The target is a MaoC-like protein from Aerococcus, possibly just one domain of it, and the binder is a 77-residue minibinder.

Target sequence: MEAIYLENCQVGLTFKSRSYHLSEEEAINFAKKYDPQPFHLDKQAAEDSFFKQLCASGWLVTSIMMRLMVESIPFKHGDIGAGVTLNWTKPVYPGDDLHIEGEITDFKPSKSKSDRGIAYVSVKVINQENDVVLENESKVVVFSKDKDFS

Starting binder sequence: GLIIVPVDKDNLQGTMQKMMQAFEAVMEEYLKVFEEEDADEAEEEELLEQLMSLNAQMQANLELMWQAMFAQDEEDQ

Structure prediction before any mutation:
């Protein structure tokens, strides 16, 4: 996909990532360090929990989303943005294959400077069953193709 | 000066949350300036520098989170 900058940033542009396979080892290793809930670490504890089986930390799913966004949405000047809203809509389990689908949903050019604007990006993390598991809204600063920061 | 969110290597997800919250707060201010034809140019540039700095901090924190997933066992016990 071609790099995205101010002059080619259009509402309705869409993006789709590669598939990321989440292994059980990855899910457990992340949780051990960063989200050590029993239902992310131990299969028996997960069976006894609300989730009923071992599931991945929502923060791991967010980390996967962020990686796939950087890989899949080729902002020329970098992803000067952040996921400002996060909504975990379904559990993610070891063995799931995840990808993102993104769309530029709005664009606001600067009224004070003609070399920049704000792209509004909607991103969904989707599993192998075509279920949305995480929703994100991001705002990204975009610059003119020839913007020089030096 | 620039907003710096100290990295807590024992809580990279919490650090990311703080960085994202700071970014959103600055972005809300930047959008107000962005909508004004008579915006203070120095203020606008300062806010952009804050956004770029926070974004760089988030990118670095994300890289640490990825390293922790795949290679964290080599150095520490």
């Amino acid at each position: 996909m071609e790099a995205i900058y101010l002059e080619n940033c259009q509402v309705g542009l869409t993006f789709k990532s590669r598939s990321y396979h989440l292994s059980e080892e990855e899910a457990i290793n992340f949780a051990k360090k960063y989200d050590p809930q029993p239902f992310h670490l131990d299969k028996q504890a997960a069976e006894d929990s609300f989730f009923k089986q071992l599931c991945a930390s929502g923060w791991l799913v967010t980390s996967i989303m962020m990686r796939l966004m950087v890989e899949s949405i080729p902002f020329k000047h970098g992803d000067i943005g952040a996921g400002v809203t996060l909504n975990w809509t379904k559990p993610v389990y070891p063995g799931d294959d995840l990808h993102i689908e993104g769309e530029i949903t709005d664009f606001k050019p600067s009224k004070s400077k003609s070399d920049r604007g704000i792209a509004y990006v909607s991103v969904k993390v989707i599993n192998q069953e075509n279920d949305v598991v995480l929703e994100n809204e991001s705002k990204v600063v975009v610059f003119s193709k020839d913007k020089d920061f030096s | 000066g620039l907003i710096i969110v100290p990295v807590d290597k024992d809580n990279l997800q919490g650090t990311m949350q703080k960085m994202m919250q700071a970014f959103e707060a600055v972005m809300e201010e930047y959008l107000k300036v962005f909508e004004e034809e008579d915006a203070d140019e120095a203020e606008e540039e300062e806010l952009l520098e804050q956004l770029m700095s926070l974004n760089a901090q988030m990118q670095a924190n994300l890289e640490l989170m990825w390293q922790a997933m795949f290679a964290q066992d080599e150095e520490d016990q």

The site spans target helices carrying Phe30, Tyr34, Trp59 and Ser63, strands carrying Gly81 to Val84, Ile118 and Lys139, and a loop from Ser110 to Lys113. The binder faces it with two helices. All structures here are predicted, and every outcome is computed from them rather than measured. Each mutant is built on and compared with the best design so far, called the template.

Q: The first mutant combines K9E and N55S. Binder Lys9, in a loop, grazes target Tyr34, while Asn55, in helix 2, hydrogen-bonds to the backbone of target Asp79 and Gly81 and rests against Ile80. What happens?

A: Predicted binding is improved, and both swaps enter the template. Glu9 has no lasting target contact, and Ser55 keeps the bond to Asp79. A smaller polar group may fit well beside this backbone, but the contacts show no obvious gain, and neither swap can be credited alone.

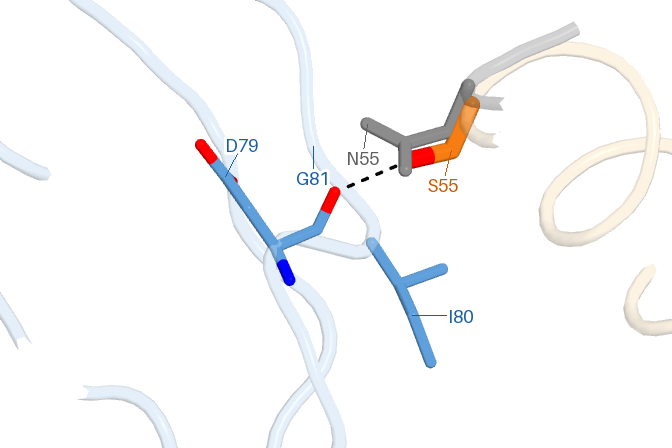
N55S beside target Asp79, Ile80 and Gly81, with the old side chain gray, the new one orange and target residues blue, as in all close-ups. Only one of the repeated predictions is pictured each time, with dashes for its possible hydrogen bonds; the text follows the consensus of the predictions, so the two can differ.

Q: Binder Met27, in helix 1, lies against target Ile118 and Lys139. How does M27F fare?

A: The predicted effect is strongly negative. No reliable pose emerges, so new contacts cannot be read. A rigid ring may not fit where flexible methionine does.

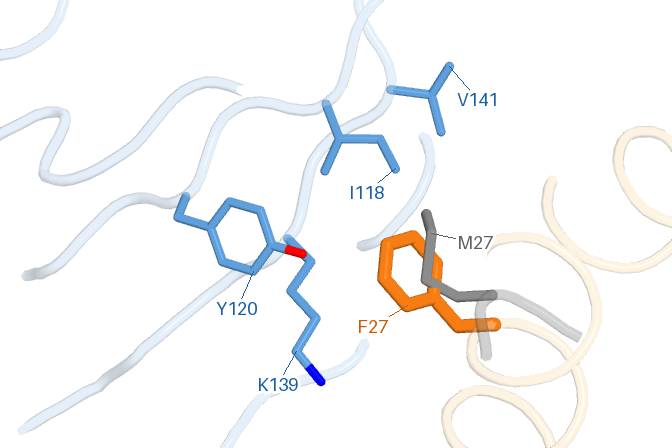
M27F near target Ile118, Tyr120, Lys139 and Val141.

Q: Binder Leu51, in helix 2, only brushes target Ile80 and Val141. What does L51F do?

A: Predicted binding is greatly reduced, and the binder cannot be placed with confidence. Light contact need not mean spare room: the ring might crowd the target or the binder's own helices.

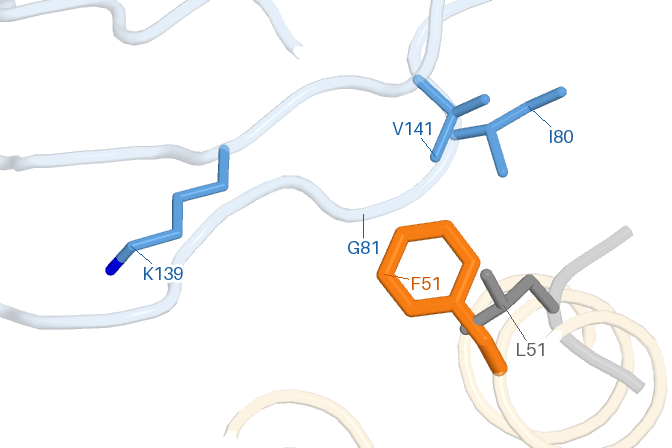
L51F near target Ile80, Gly81, Lys139 and Val141.

Q: Binder Phe23, in helix 1, covers target Ile80, Gly81 and Ala82. What follows from F23W?

A: The predicted effect is large and negative. Trp23 sits over target Gly83 and Val84 instead, and binder Met27, Tyr30 and Ser55 lose contacts with target Ile118, Arg116 and Asp79, respectively. The larger ring probably shifts how the helices sit.

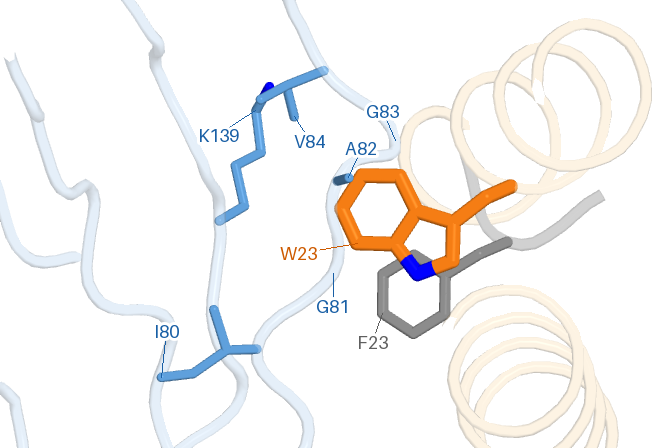
F23W with target Ile80 through Val84 and Lys139.

Q: Binder Phe34, late in helix 1, nestles among target Pro109, Ser110, Arg116, Gly117 and Ile118, and its backbone hydrogen-bonds to that of Lys111. What about F34W?

A: Predicted binding is sharply reduced. Trp34 has the same neighbors but loses the backbone bond, and binder Asp73 and Asp76 end up near the like charges of target Glu26 and Glu25. The pocket seems too small for tryptophan without displacing the binder.

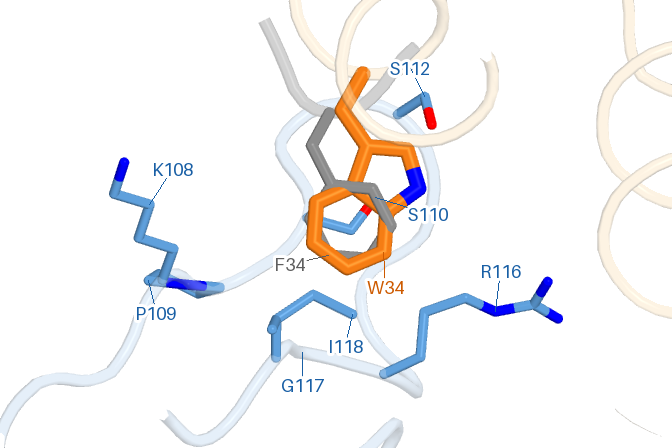
F34W among target Lys108, Pro109, Ser110, Ser112, Arg116, Gly117 and Ile118.

Q: Binder Leu62, in helix 2, touches target Ser63 and Met66. What is the effect of L62N?

A: The predicted effect is strongly positive, and Asn62 joins the template. It keeps both neighbors and hydrogen-bonds to the side chain and backbone of target Ser63. Binder Ala68 and Met69 also gain contacts with target Phe30 and Asn29. The amide probably satisfies polar groups that leucine could only cover.

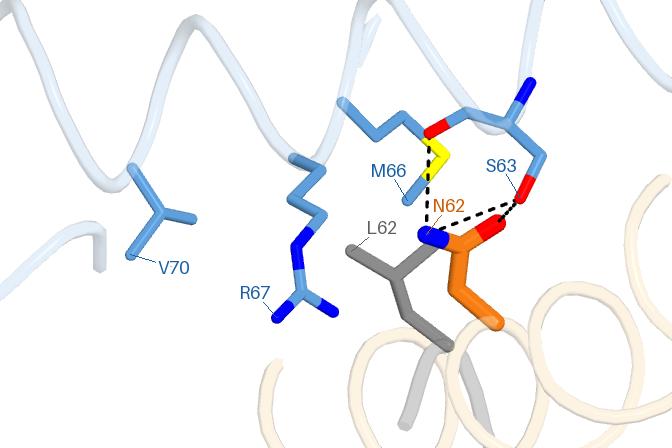
L62N beside target Ser63, Met66, Arg67 and Val70.

Q: Binder Gln13, in helix 1, touches target Tyr34 and Trp59 and hydrogen-bonds to the Tyr34 backbone. Binder Gln59, in helix 2, bonds to the backbone of target Asp79. How do Q13Y and Q59G fare together?

A: Predicted binding is much reduced. Tyr13 keeps the aromatic neighbors without the hydrogen bond, and Gly59 makes no consistent contact. The lost bonds may be responsible, as may glycine's tendency to loosen a helix, and the swaps cannot be separated.

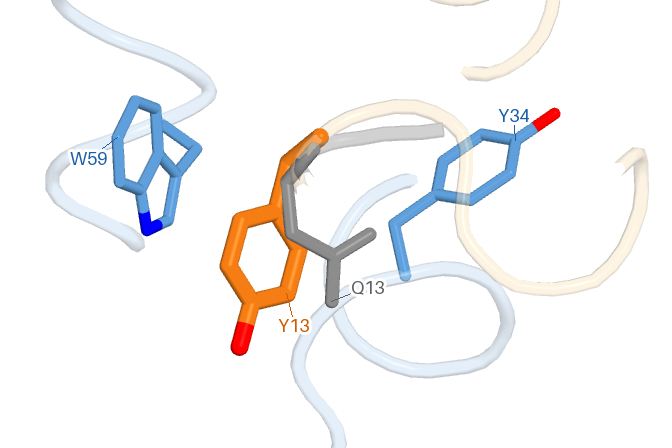
Q13Y beside target Tyr34 and Trp59.

Q: Binder Met52, in helix 2, leans on target Ile80. What does M52I do?

A: Predicted binding is essentially unchanged, and the template keeps methionine. Ile52 makes the same contact, suggesting that either hydrophobic shape serves.

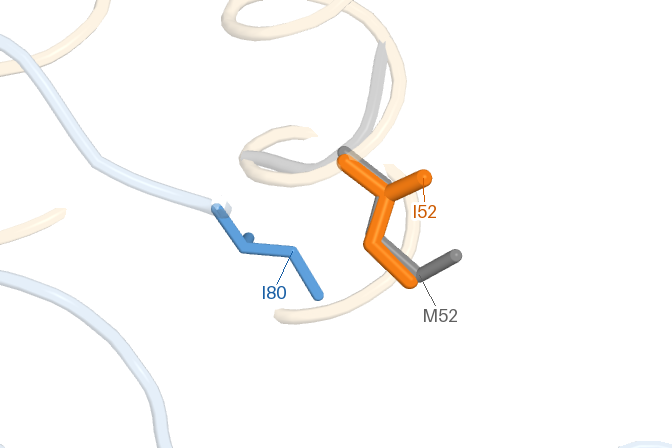
M52I beside target Ile80.

Q: Binder Ala68, late in helix 2, sits against target Phe30, Lys33 and Tyr34. What comes of A68L?

A: There is a large negative predicted effect. Leu68 gains a backbone hydrogen bond with target Lys33 but loses alanine's close fit, and binder Met65 and Met69 part from target Trp59 and Tyr20. The extra bulk likely pushes the helix away.

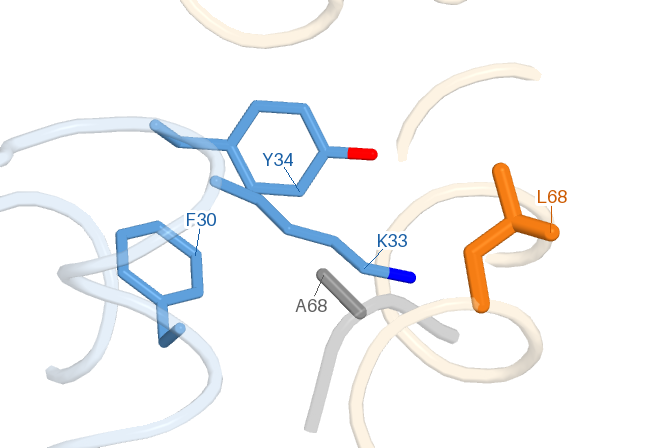
A68L against target Phe30, Lys33 and Tyr34.

Q: The next mutant pairs F34L with N62M. Binder Phe34 fills the pocket by target Pro109 and Ile118, and Asn62 hydrogen-bonds to target Ser63. What is the result?

A: Predicted binding is reduced. Leu34 keeps the backbone bond to target Lys111 and touches Ser110 and Ile118, but misses Pro109, Arg116 and Gly117. Met62 contacts target Ser63 and Met66 without hydrogen bonds, as leucine did. An underfilled pocket, the missing bonds or both could account for this.

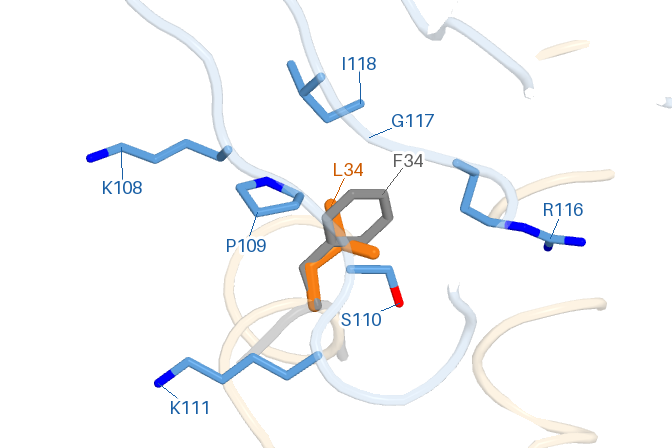
F34L among target Lys108 through Lys111 and Arg116 through Ile118.

Q: Binder Leu31, in helix 1, contacts target Ile118 and Lys139. How does L31R compare?

A: The predicted effect is negative. Arg31 only skims target Ile118 and Tyr120, and binder Glu35 loses its salt bridge to target Lys111. A positive charge is probably unwelcome among the target's lysines.

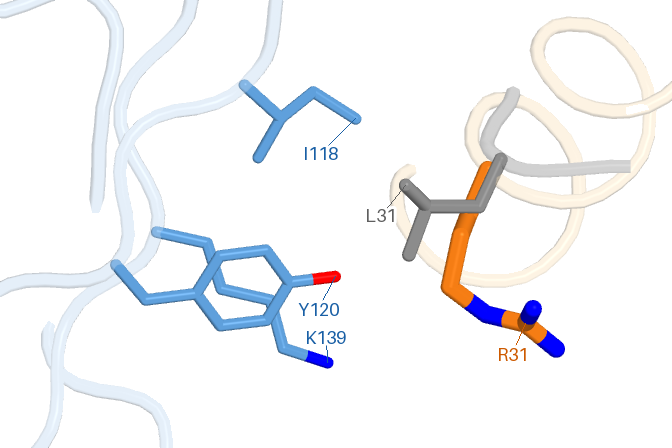
L31R near target Ile118, Tyr120 and Lys139.

Q: Binder Glu37, in the loop between the helices, lightly touches target Lys111 and Ser112. What happens with E37D?

A: The predicted effect is about neutral, so the template stands. Asp37 makes the same faint contacts, though the bridge from binder Glu35 to target Lys111 disappears. Side-chain length seems to matter little at this edge.

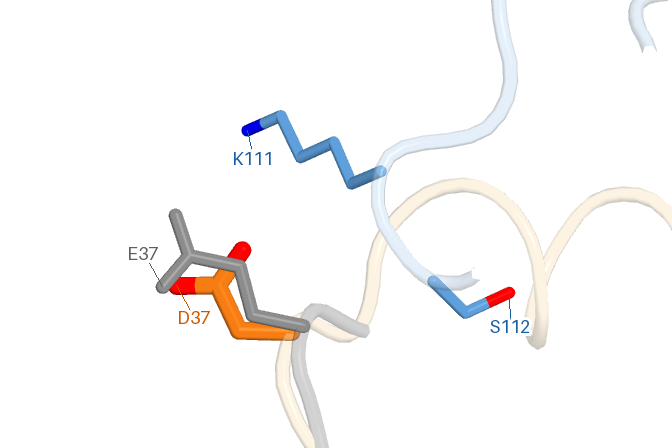
E37D near target Lys111 and Ser112.

Q: In binder helix 1, Met20 rests on target Gly83 and Leu86, and Glu35 forms a salt bridge with target Lys111. What do M20I and E35Y do together?

A: Predicted binding is reduced. Ile20 hardly reaches its old partners, Tyr35 just grazes target Lys108, Lys111 and Tyr120, and binder Tyr30 loses its hydrogen bond to target Arg116. Shorter reach or lost charge could each be the cause.

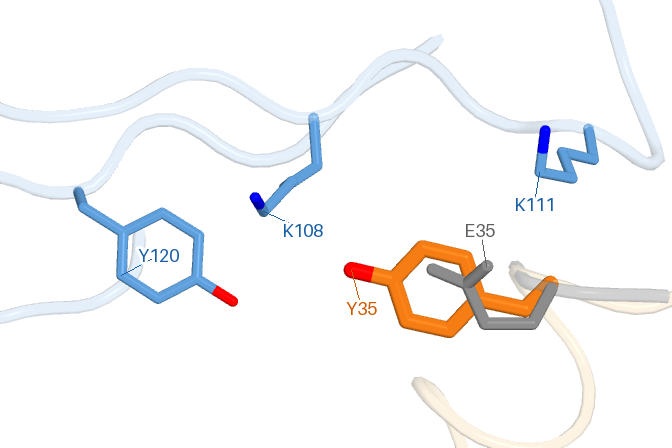
E35Y near target Lys108, Lys111 and Tyr120.

Q: Binder Trp66, in helix 2, spreads across target Tyr20, Ser63, Ile64 and Arg67. What is the outcome of W66V?

A: Predicted binding is roughly unchanged, and tryptophan stays. Val66 touches only target Ser63, while binder Met69 picks up target Ile64 and Ser55 bonds to the Gly81 backbone. These gains may compensate, or the ring may contribute less than its size suggests.

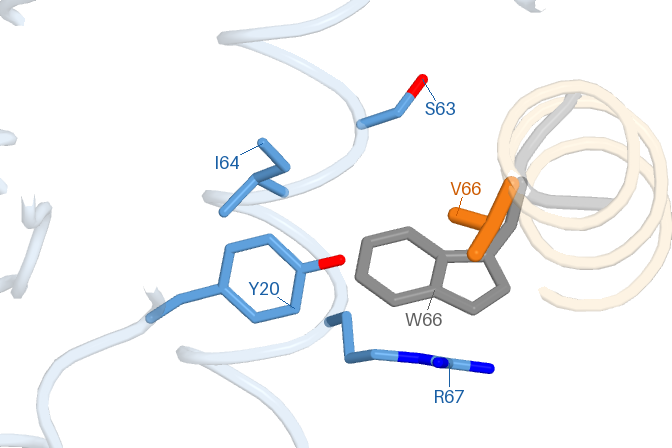
W66V with target Tyr20, Ser63, Ile64 and Arg67.

Q: Binder Leu31 still lies against target Ile118 and Lys139. How does L31E fare?

A: The predicted effect is positive, and the swap is carried into the template. Glu31 forms a salt bridge with target Lys139 and a hydrogen bond with Tyr120, while binder Phe34 and Glu35 gain contacts with target Lys108. Taken with the arginine result, this suggests the position favors a charge opposite to the nearby lysines.

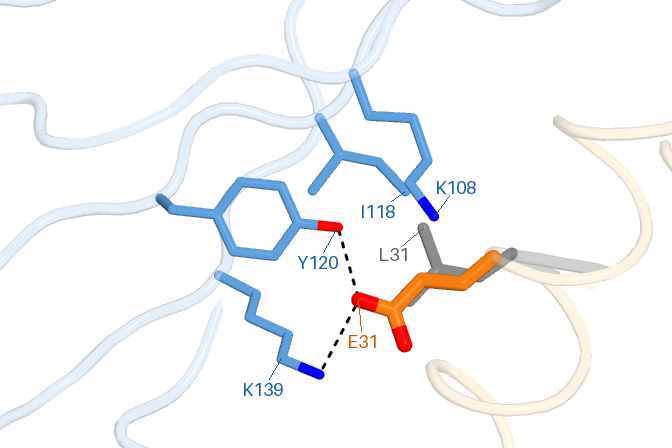
L31E among target Lys108, Ile118, Tyr120 and Lys139.

Q: Binder Phe34 occupies its pocket, now also touching target Lys108, and loop residue Glu36 brushes target Lys111 and Ser112. What follows from F34R with E36H?

A: Predicted binding is heavily reduced. Arg34 hydrogen-bonds to the backbone of target Pro109, and its own backbone bonds to Lys111 and Ser112, but it lies against only Ser110 and Ile118. His36 grazes target Ser112, and binder Glu35 loses its bridge to Lys108. Poorer filling may outweigh the added bonds, and both swaps make the binder less negative beside a positive patch, so neither can be singled out.

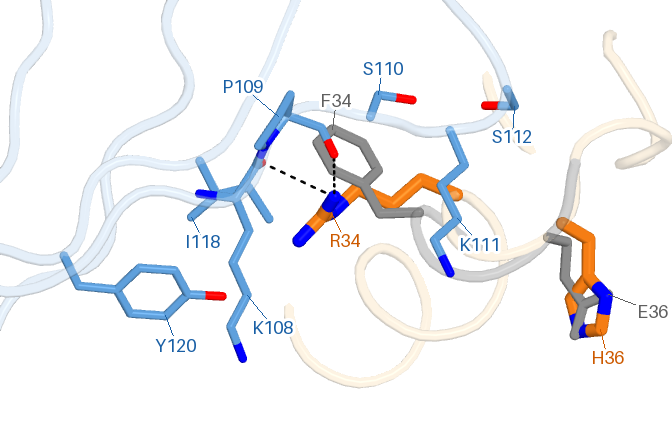
F34R and E36H with target Lys108 through Ser112, Ile118 and Tyr120.

Q: Binder Glu24, in helix 1, touches target Val84. What does E24Q do?

A: Predicted binding is about unchanged, and the swap is not kept. Gln24 still touches Val84, so the charge appears dispensable here.

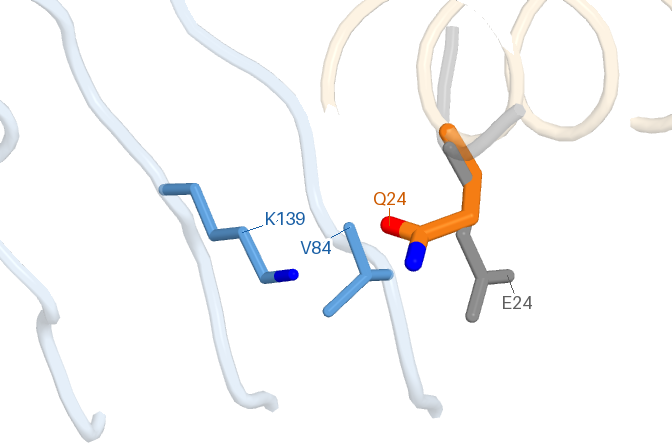
E24Q near target Val84 and Lys139.

The best design overall carries K9E, L31E, N55S and L62N. Its predicted binding is greatly improved over the start, and its interface is modelled with confidence.

Final binder sequence: GLIIVPVDEDNLQGTMQKMMQAFEAVMEEYEKVFEEEDADEAEEEELLEQLMSLSAQMQANNELMWQAMFAQDEEDQ

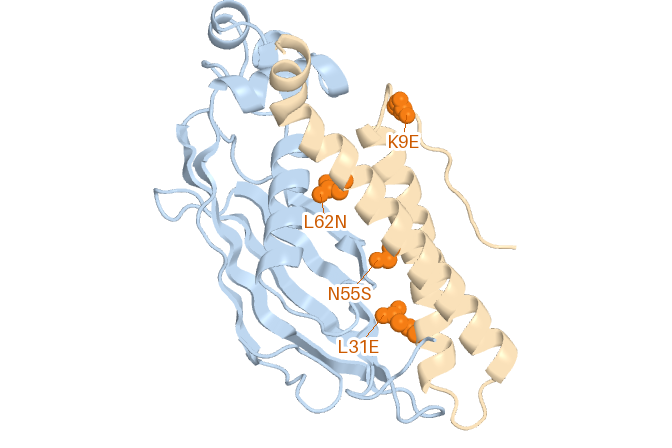
The final complex, with the target pale blue, the binder pale orange and side chains that differ from the start as orange spheres.

The predictions favor a binder with closely fitted nonpolar side chains: Phe23 over target Gly81 and Ala82, Met27 against target Ile118, Phe34 in the pocket by target Pro109, Leu51 near target Ile80, and small Ala68 against target Phe30 and Tyr34. They disfavor extra bulk at all of these positions.

They also favor polar groups with specific partners, above all binder Asn62 at target Ser63, followed by Glu31 at target Lys139 and Tyr120. Evidence from paired swaps, which is less certain, supports keeping binder Gln13, Ser55 and Gln59 for backbone hydrogen bonds, Met20 for reach, and Glu35 for target Lys108 and Lys111. Binder positions 24, 37, 52 and 66 tolerate the swaps tried, while positive charge facing the target's lysine-rich patch is predicted to be best avoided.